# Designing a helical minibinder against a response regulator

The target is a response regulator from Alphaproteobacteria, possibly a single domain of it: MQDLRPLHSTPLRIFCVEDNPLIVCHLEMMIEDMGHRFVGSTESFADLQNHVDPSAIDCALVDIDLCDGATGPQAVAWLAANGIPSAFVTGQELTAEQHSSGVVCTIGKPVTAPSLATSLAALARALDGNRTTSHCRDSIPLVQTSETTPALR

The starting design is a 64-residue minibinder: SELAREARKRREIIEQLARYQVAYTKLMRLIKAGDKSEETLKKMEEYEEEMEKIMEKIAEIMAQ

The site combines a helical surface of the target, including L22, I23, C25, H26, M29 and D33, with loops carrying N20, G91 to E93, and K109 to V111. The binder lays its first helix across this surface, with its second helix alongside. All structures and binding outcomes here are computational estimates, and none has been measured. Each trial modifies the best design so far, the incumbent, and is compared with it.

## Trial 1: M55E

Binder M55, on the second helix, packs against target L22. The prediction for M55E is a gain in affinity, and the variant becomes the incumbent.

The glutamate keeps that contact, and binder Q21 now also touches target I23. No new salt bridge explains the gain. Perhaps this position suits a side chain that packs with its stem and leaves a charged tip in water.

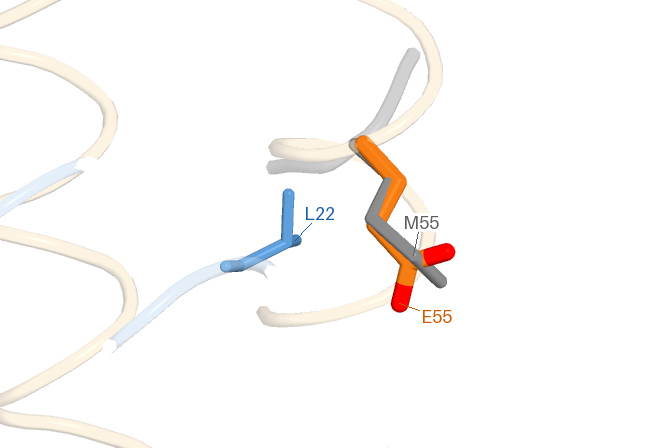
M55E beside target L22, with the old side chain in gray, the new one in orange and target residues in blue. Here and below, any dashes link polar atoms that lie close in one sampled model; the text counts only contacts that most of the models share.

## Trial 2: Y20M/R29K

Binder Y20 hydrogen-bonds to target N20 and packs against it and L22, while binder R29 only grazes target G91 and K109. The predicted outcome is a large loss of affinity.

Methionine keeps only the L22 contact, and lysine finds no lasting partner. Fresh packing by binder I14 and M51 does not compensate. The lost hydrogen bond is a plausible cause, though the two substitutions cannot be separated.

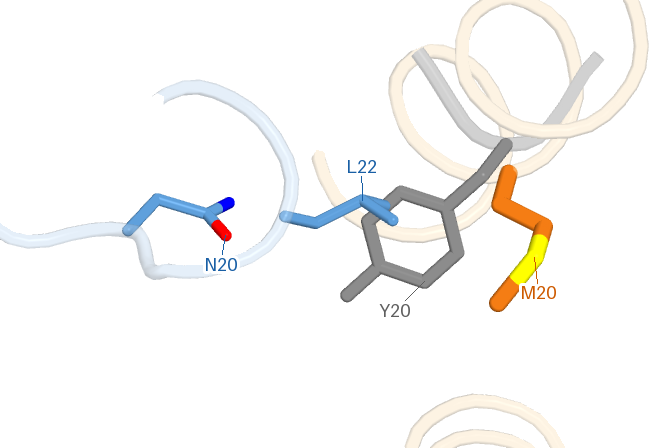
Y20M with target N20 and L22.

## Trial 3: K42R/E55M

Binder K42 has no persistent contact with the target, and E55 rests against target L22. This variant is predicted to bind more loosely than the incumbent.

The arginine also stays clear of the target, and the restored methionine touches L22 as before. The result agrees with trial 1 in favoring glutamate at 55, although K42R may contribute.

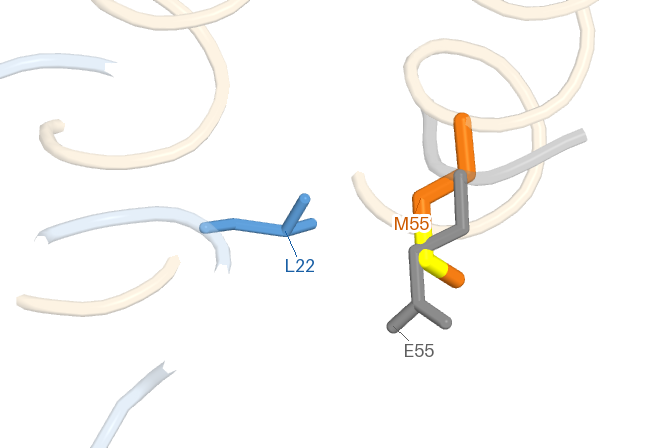
E55M beside target L22.

## Trial 4: Y20Q

This substitution replaces the binder tyrosine that hydrogen-bonds to target N20 and packs on N20 and L22. Compared with the incumbent, the variant shows a large loss of computed affinity.

It cannot be placed reliably on the target. Glutamine can form hydrogen bonds, so polarity alone seems insufficient here. The tyrosine's reach and broad, rigid ring probably matter too.

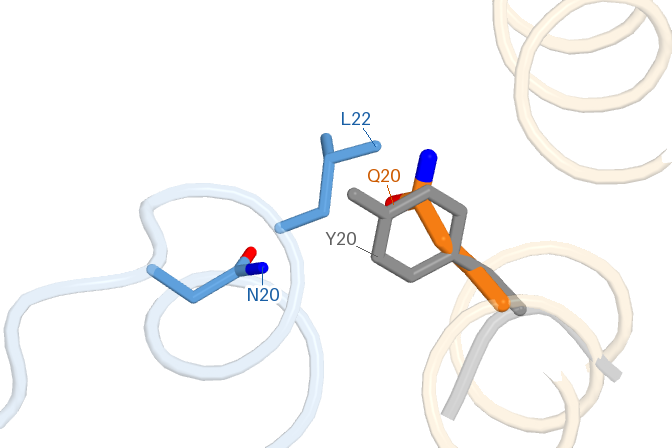
Y20Q overlaid on the incumbent's pose, with target N20 and L22.

## Trial 5: R10F/K32P

Binder R10 packs on target M29, hydrogen-bonds to its backbone and forms a salt bridge with D33. Binder K32, in the incumbent's model, pairs with target D65. After R10F/K32P, the binder is expected to bind far more weakly.

No dependable pose emerges. Phenylalanine can make neither of the arginine's polar interactions, while proline removes a charge and tends to disrupt a helix. Either could account for the loss.

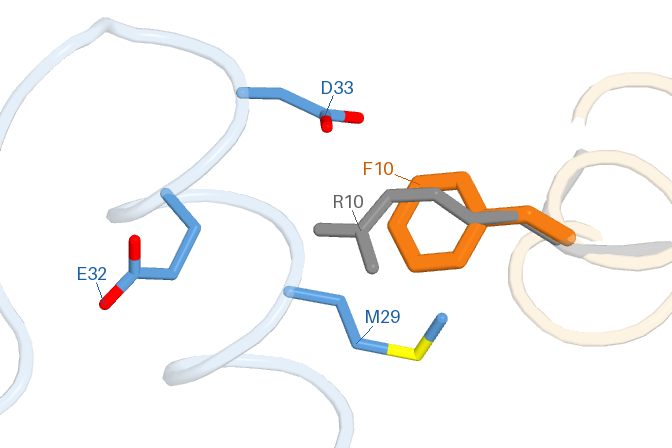
R10F overlaid on the incumbent's pose, with target M29, E32 and D33.

## Trial 6: L17N/Y24Q

Binder L17 sits against target L22, C25 and H26, and binder Y24 against target N20 and I23. Together, the substitutions appear to leave predicted binding about the same, so the incumbent stays.

The asparagine packs on target L22 and H26 and hydrogen-bonds to the L22 backbone, while the glutamine hydrogen-bonds to target K109. Binder I14, T25 and M28 also pick up contacts. New interactions may offset the lost hydrophobic packing, or one substitution may mask the other's cost.

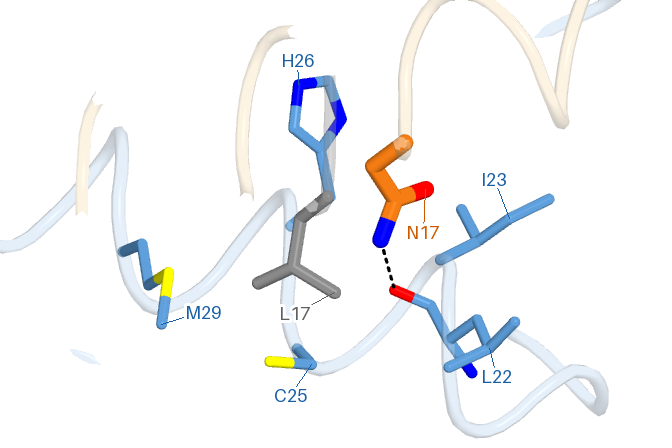
L17N among target L22, I23, C25, H26 and M29.

## Trial 7: Y24N/K57R

Binder Y24 packs on target N20 and I23, whereas K57, on the second helix, has no regular partner on the target. The models point to a gain in affinity, and this variant becomes the incumbent, carrying Y24N/M55E/K57R.

The asparagine only brushes N20 and I23, and the arginine makes no lasting contact, so neither site's contacts explain the gain. Removing the ring may let the helix settle better: in this design, binder T25 and R29 engage the target's loops. An effect of K57R cannot be excluded.

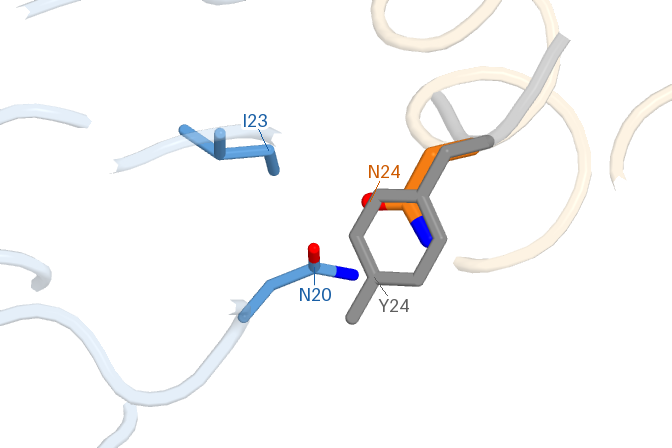
Y24N with target N20 and I23.

## Trial 8: R10K/R29K

Binder R10 engages target M29 and D33. Binder R29 now hydrogen-bonds to the backbones of target G91 and K109, and both packs and forms a salt bridge with E93. The predicted outcome with two lysines is a loss of affinity.

At 10, lysine keeps the packing and salt bridge but loses the backbone hydrogen bond. At 29, it merely grazes G91. Since charge is conserved, the likely difference is arginine's guanidinium group, which can donate hydrogen bonds to several partners at once. Each position's share is unknown.

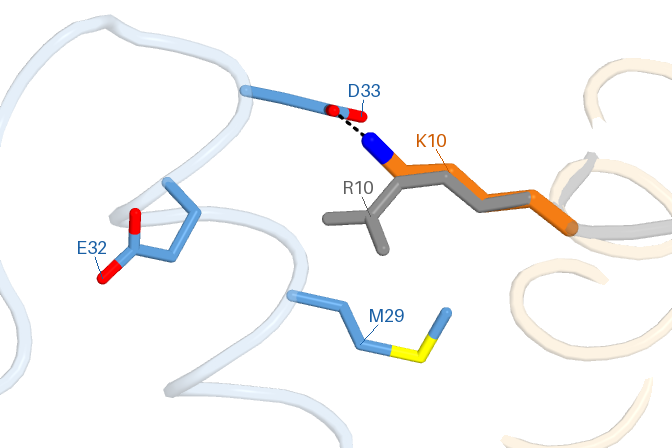
R10K with target M29, E32 and D33.

## Trial 9: A18Y/T25Y

Binder A18 lies just within reach of target H26, and binder T25 packs against target K109 and P110. The double tyrosine variant is predicted to be a far looser binder than the incumbent.

Its position on the target is uncertain. Both original side chains are small and face the target, so one or both rings may lack room.

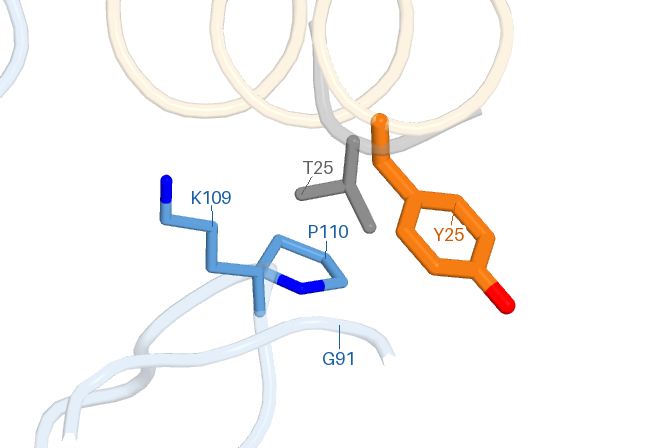
T25Y with target G91, K109 and P110.

## Trial 10: Q21W/N24E

Binder Q21 packs on target I23, P110 and V111 and hydrogen-bonds to H26 and the V111 backbone. Binder N24 lightly touches target N20 and I23. Relative to the incumbent, this pair brings a large drop in modelled affinity.

Tryptophan keeps the packing and extends it to target H26, L27 and V89, but makes neither hydrogen bond. The glutamate rests on target I23, and binder R29 loses its bond to the target G91 backbone. Extra hydrophobic contact seems a poor trade for these polar interactions, though the new charge at 24 could also hurt.

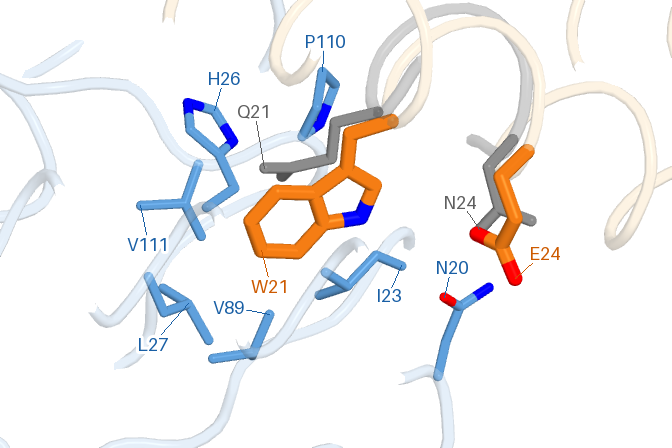
Q21W/N24E with target N20, I23, H26, L27, V89, P110 and V111.

## Trial 11: L17I

Binder L17, which packs on target L22, C25 and H26, is exchanged for its isomer. With isoleucine, the binder is expected to hold the target far more weakly.

The prediction no longer settles on a trustworthy pose. Isoleucine branches right next to the backbone, whereas leucine and the asparagine of trial 6 branch one carbon farther out. Shape may therefore matter more here than hydrophobicity.

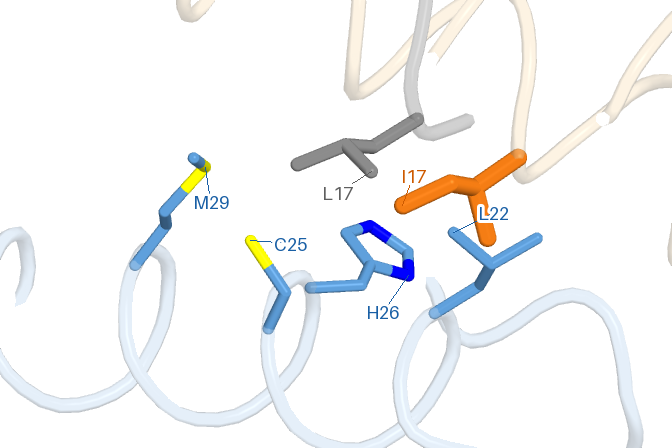
L17I among target L22, C25, H26 and M29.

## Trial 12: Y20M/K32L

Binder Y20 still packs on target N20 and L22 and hydrogen-bonds to N20, while binder K32 now lies against target Q92. These substitutions appear to impair predicted binding severely.

There is no reliable pose to inspect. Every variant lacking Y20 has fared much worse, which makes its removal the likelier cause, but K32L is not tested alone.

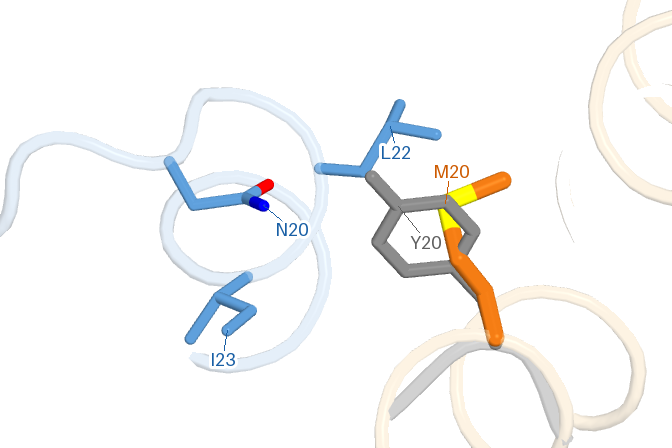
Y20M overlaid on the incumbent's pose, with target N20, L22 and I23.

## Trial 13: E55F

Binder E55 packs against target L22, and this substitution puts an aromatic ring in its place. The prediction signals a large loss of affinity.

The variant has no well-defined placement. A leucine neighbor might seem to invite a hydrophobe, yet both methionine and phenylalanine do worse than glutamate. The position may prefer a polar tip, and the ring may also be too bulky.

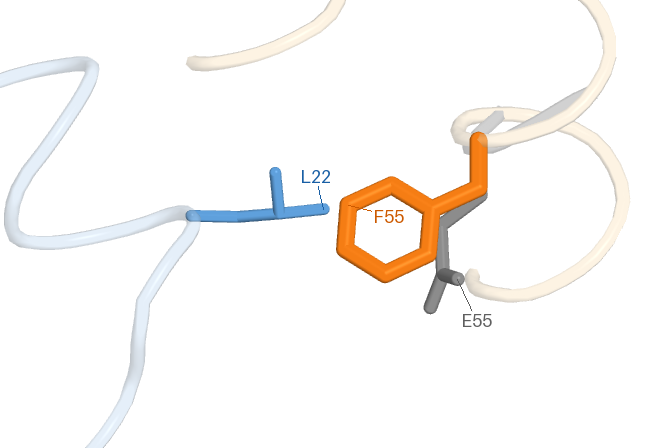
E55F overlaid on the incumbent's pose, with target L22.

## Trial 14: L17F

Phenylalanine replaces the binder leucine that contacts target L22, C25 and H26. The predicted outcome is much weaker binding.

The ring keeps those contacts and adds target M29, so the contacts alone do not explain the loss. Taken with L17I and L17N, this suggests a snug space suited to leucine's outline, where extra bulk may disturb the fit.

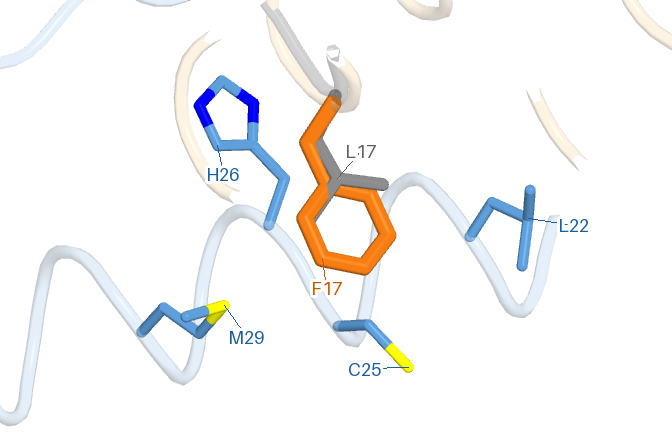
L17F among target L22, C25, H26 and M29.

## Trial 15: N24Y/E56K

Binder N24 skims target N20 and I23, and binder E56 makes no sustained contact with the target. The variant is computed to bind less tightly than the incumbent.

The restored tyrosine packs on N20 and I23 again, but binder T25 loses its contact with target P110. The lysine stays off the interface. As in trial 7, the ring may hinder the helix from seating against the loops, although the charge reversal at 56 could contribute.

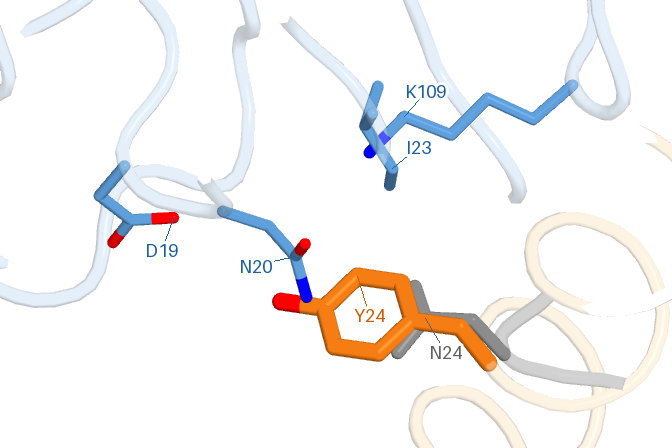
N24Y with target D19, N20, I23 and K109.

## Trial 16: R29L/E55D

Binder R29 links target G91, K109 and E93, while binder E55 packs on target L22. Against the incumbent, this variant shows a large loss of predicted affinity.

Leucine only brushes target G91 and Q92, with no hydrogen bonds or salt bridge. Aspartate still touches L22, but the pose shifts and binder T25 leaves target P110. Losing the arginine's network is the more obvious explanation, though shortening the side chain at 55 may add to it.

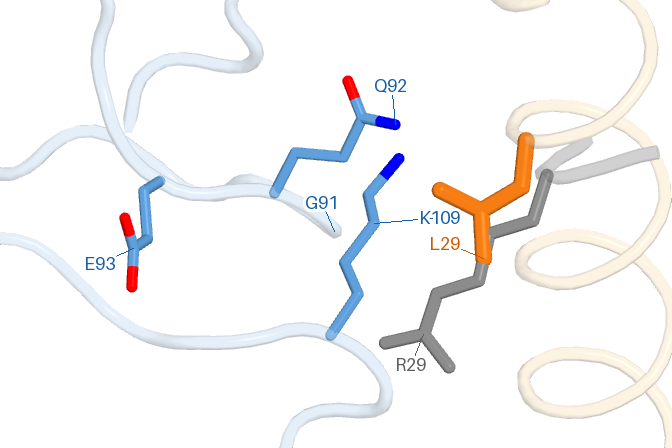
R29L with target G91, Q92, E93 and K109.

## The final design

The best design overall comes from trial 7 and carries Y24N/M55E/K57R. It has a confidently modelled interface and is predicted to bind far better than the start.

Its sequence is: SELAREARKRREIIEQLARYQVANTKLMRLIKAGDKSEETLKKMEEYEEEMEKIEERIAEIMAQ

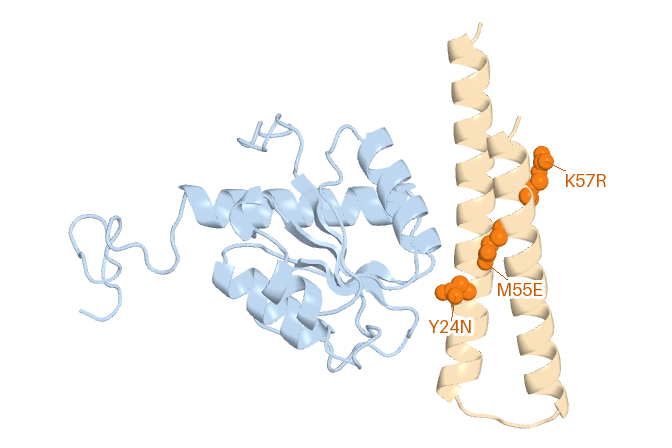
The final complex, with the target in pale blue, the binder in pale orange and side chains that differ from the start as orange spheres.

## What this target wants from a binder

The predictions favor a helix with hydrophobic packing supported by precisely placed polar groups. Binder I13 and I14 cover target M29, and V22 meets target P110, though none of these is varied. Leucine suits binder position 17, against target L22, C25 and H26. Position 20 favors tyrosine, which combines packing with a hydrogen bond to target N20, and position 21 appears to need glutamine's bonds to target H26 and V111.

Arginine is favored at binder position 10, facing target M29 and D33, and at 29, facing target G91, E93 and K109. Small side chains seem preferable at binder positions 18, 24 and 25. These preferences, like that at 21, rest on paired substitutions. On the binder's second helix, glutamate is favored at 55, beside target L22.

The models argue against isoleucine or phenylalanine at 17, removing the tyrosine at 20, hydrophobes at 55, and treating lysine as equivalent to arginine. Above all, they discourage adding aromatic bulk simply to gain contact: on this surface, larger side chains repeatedly touch more of the target in variants predicted to bind less well.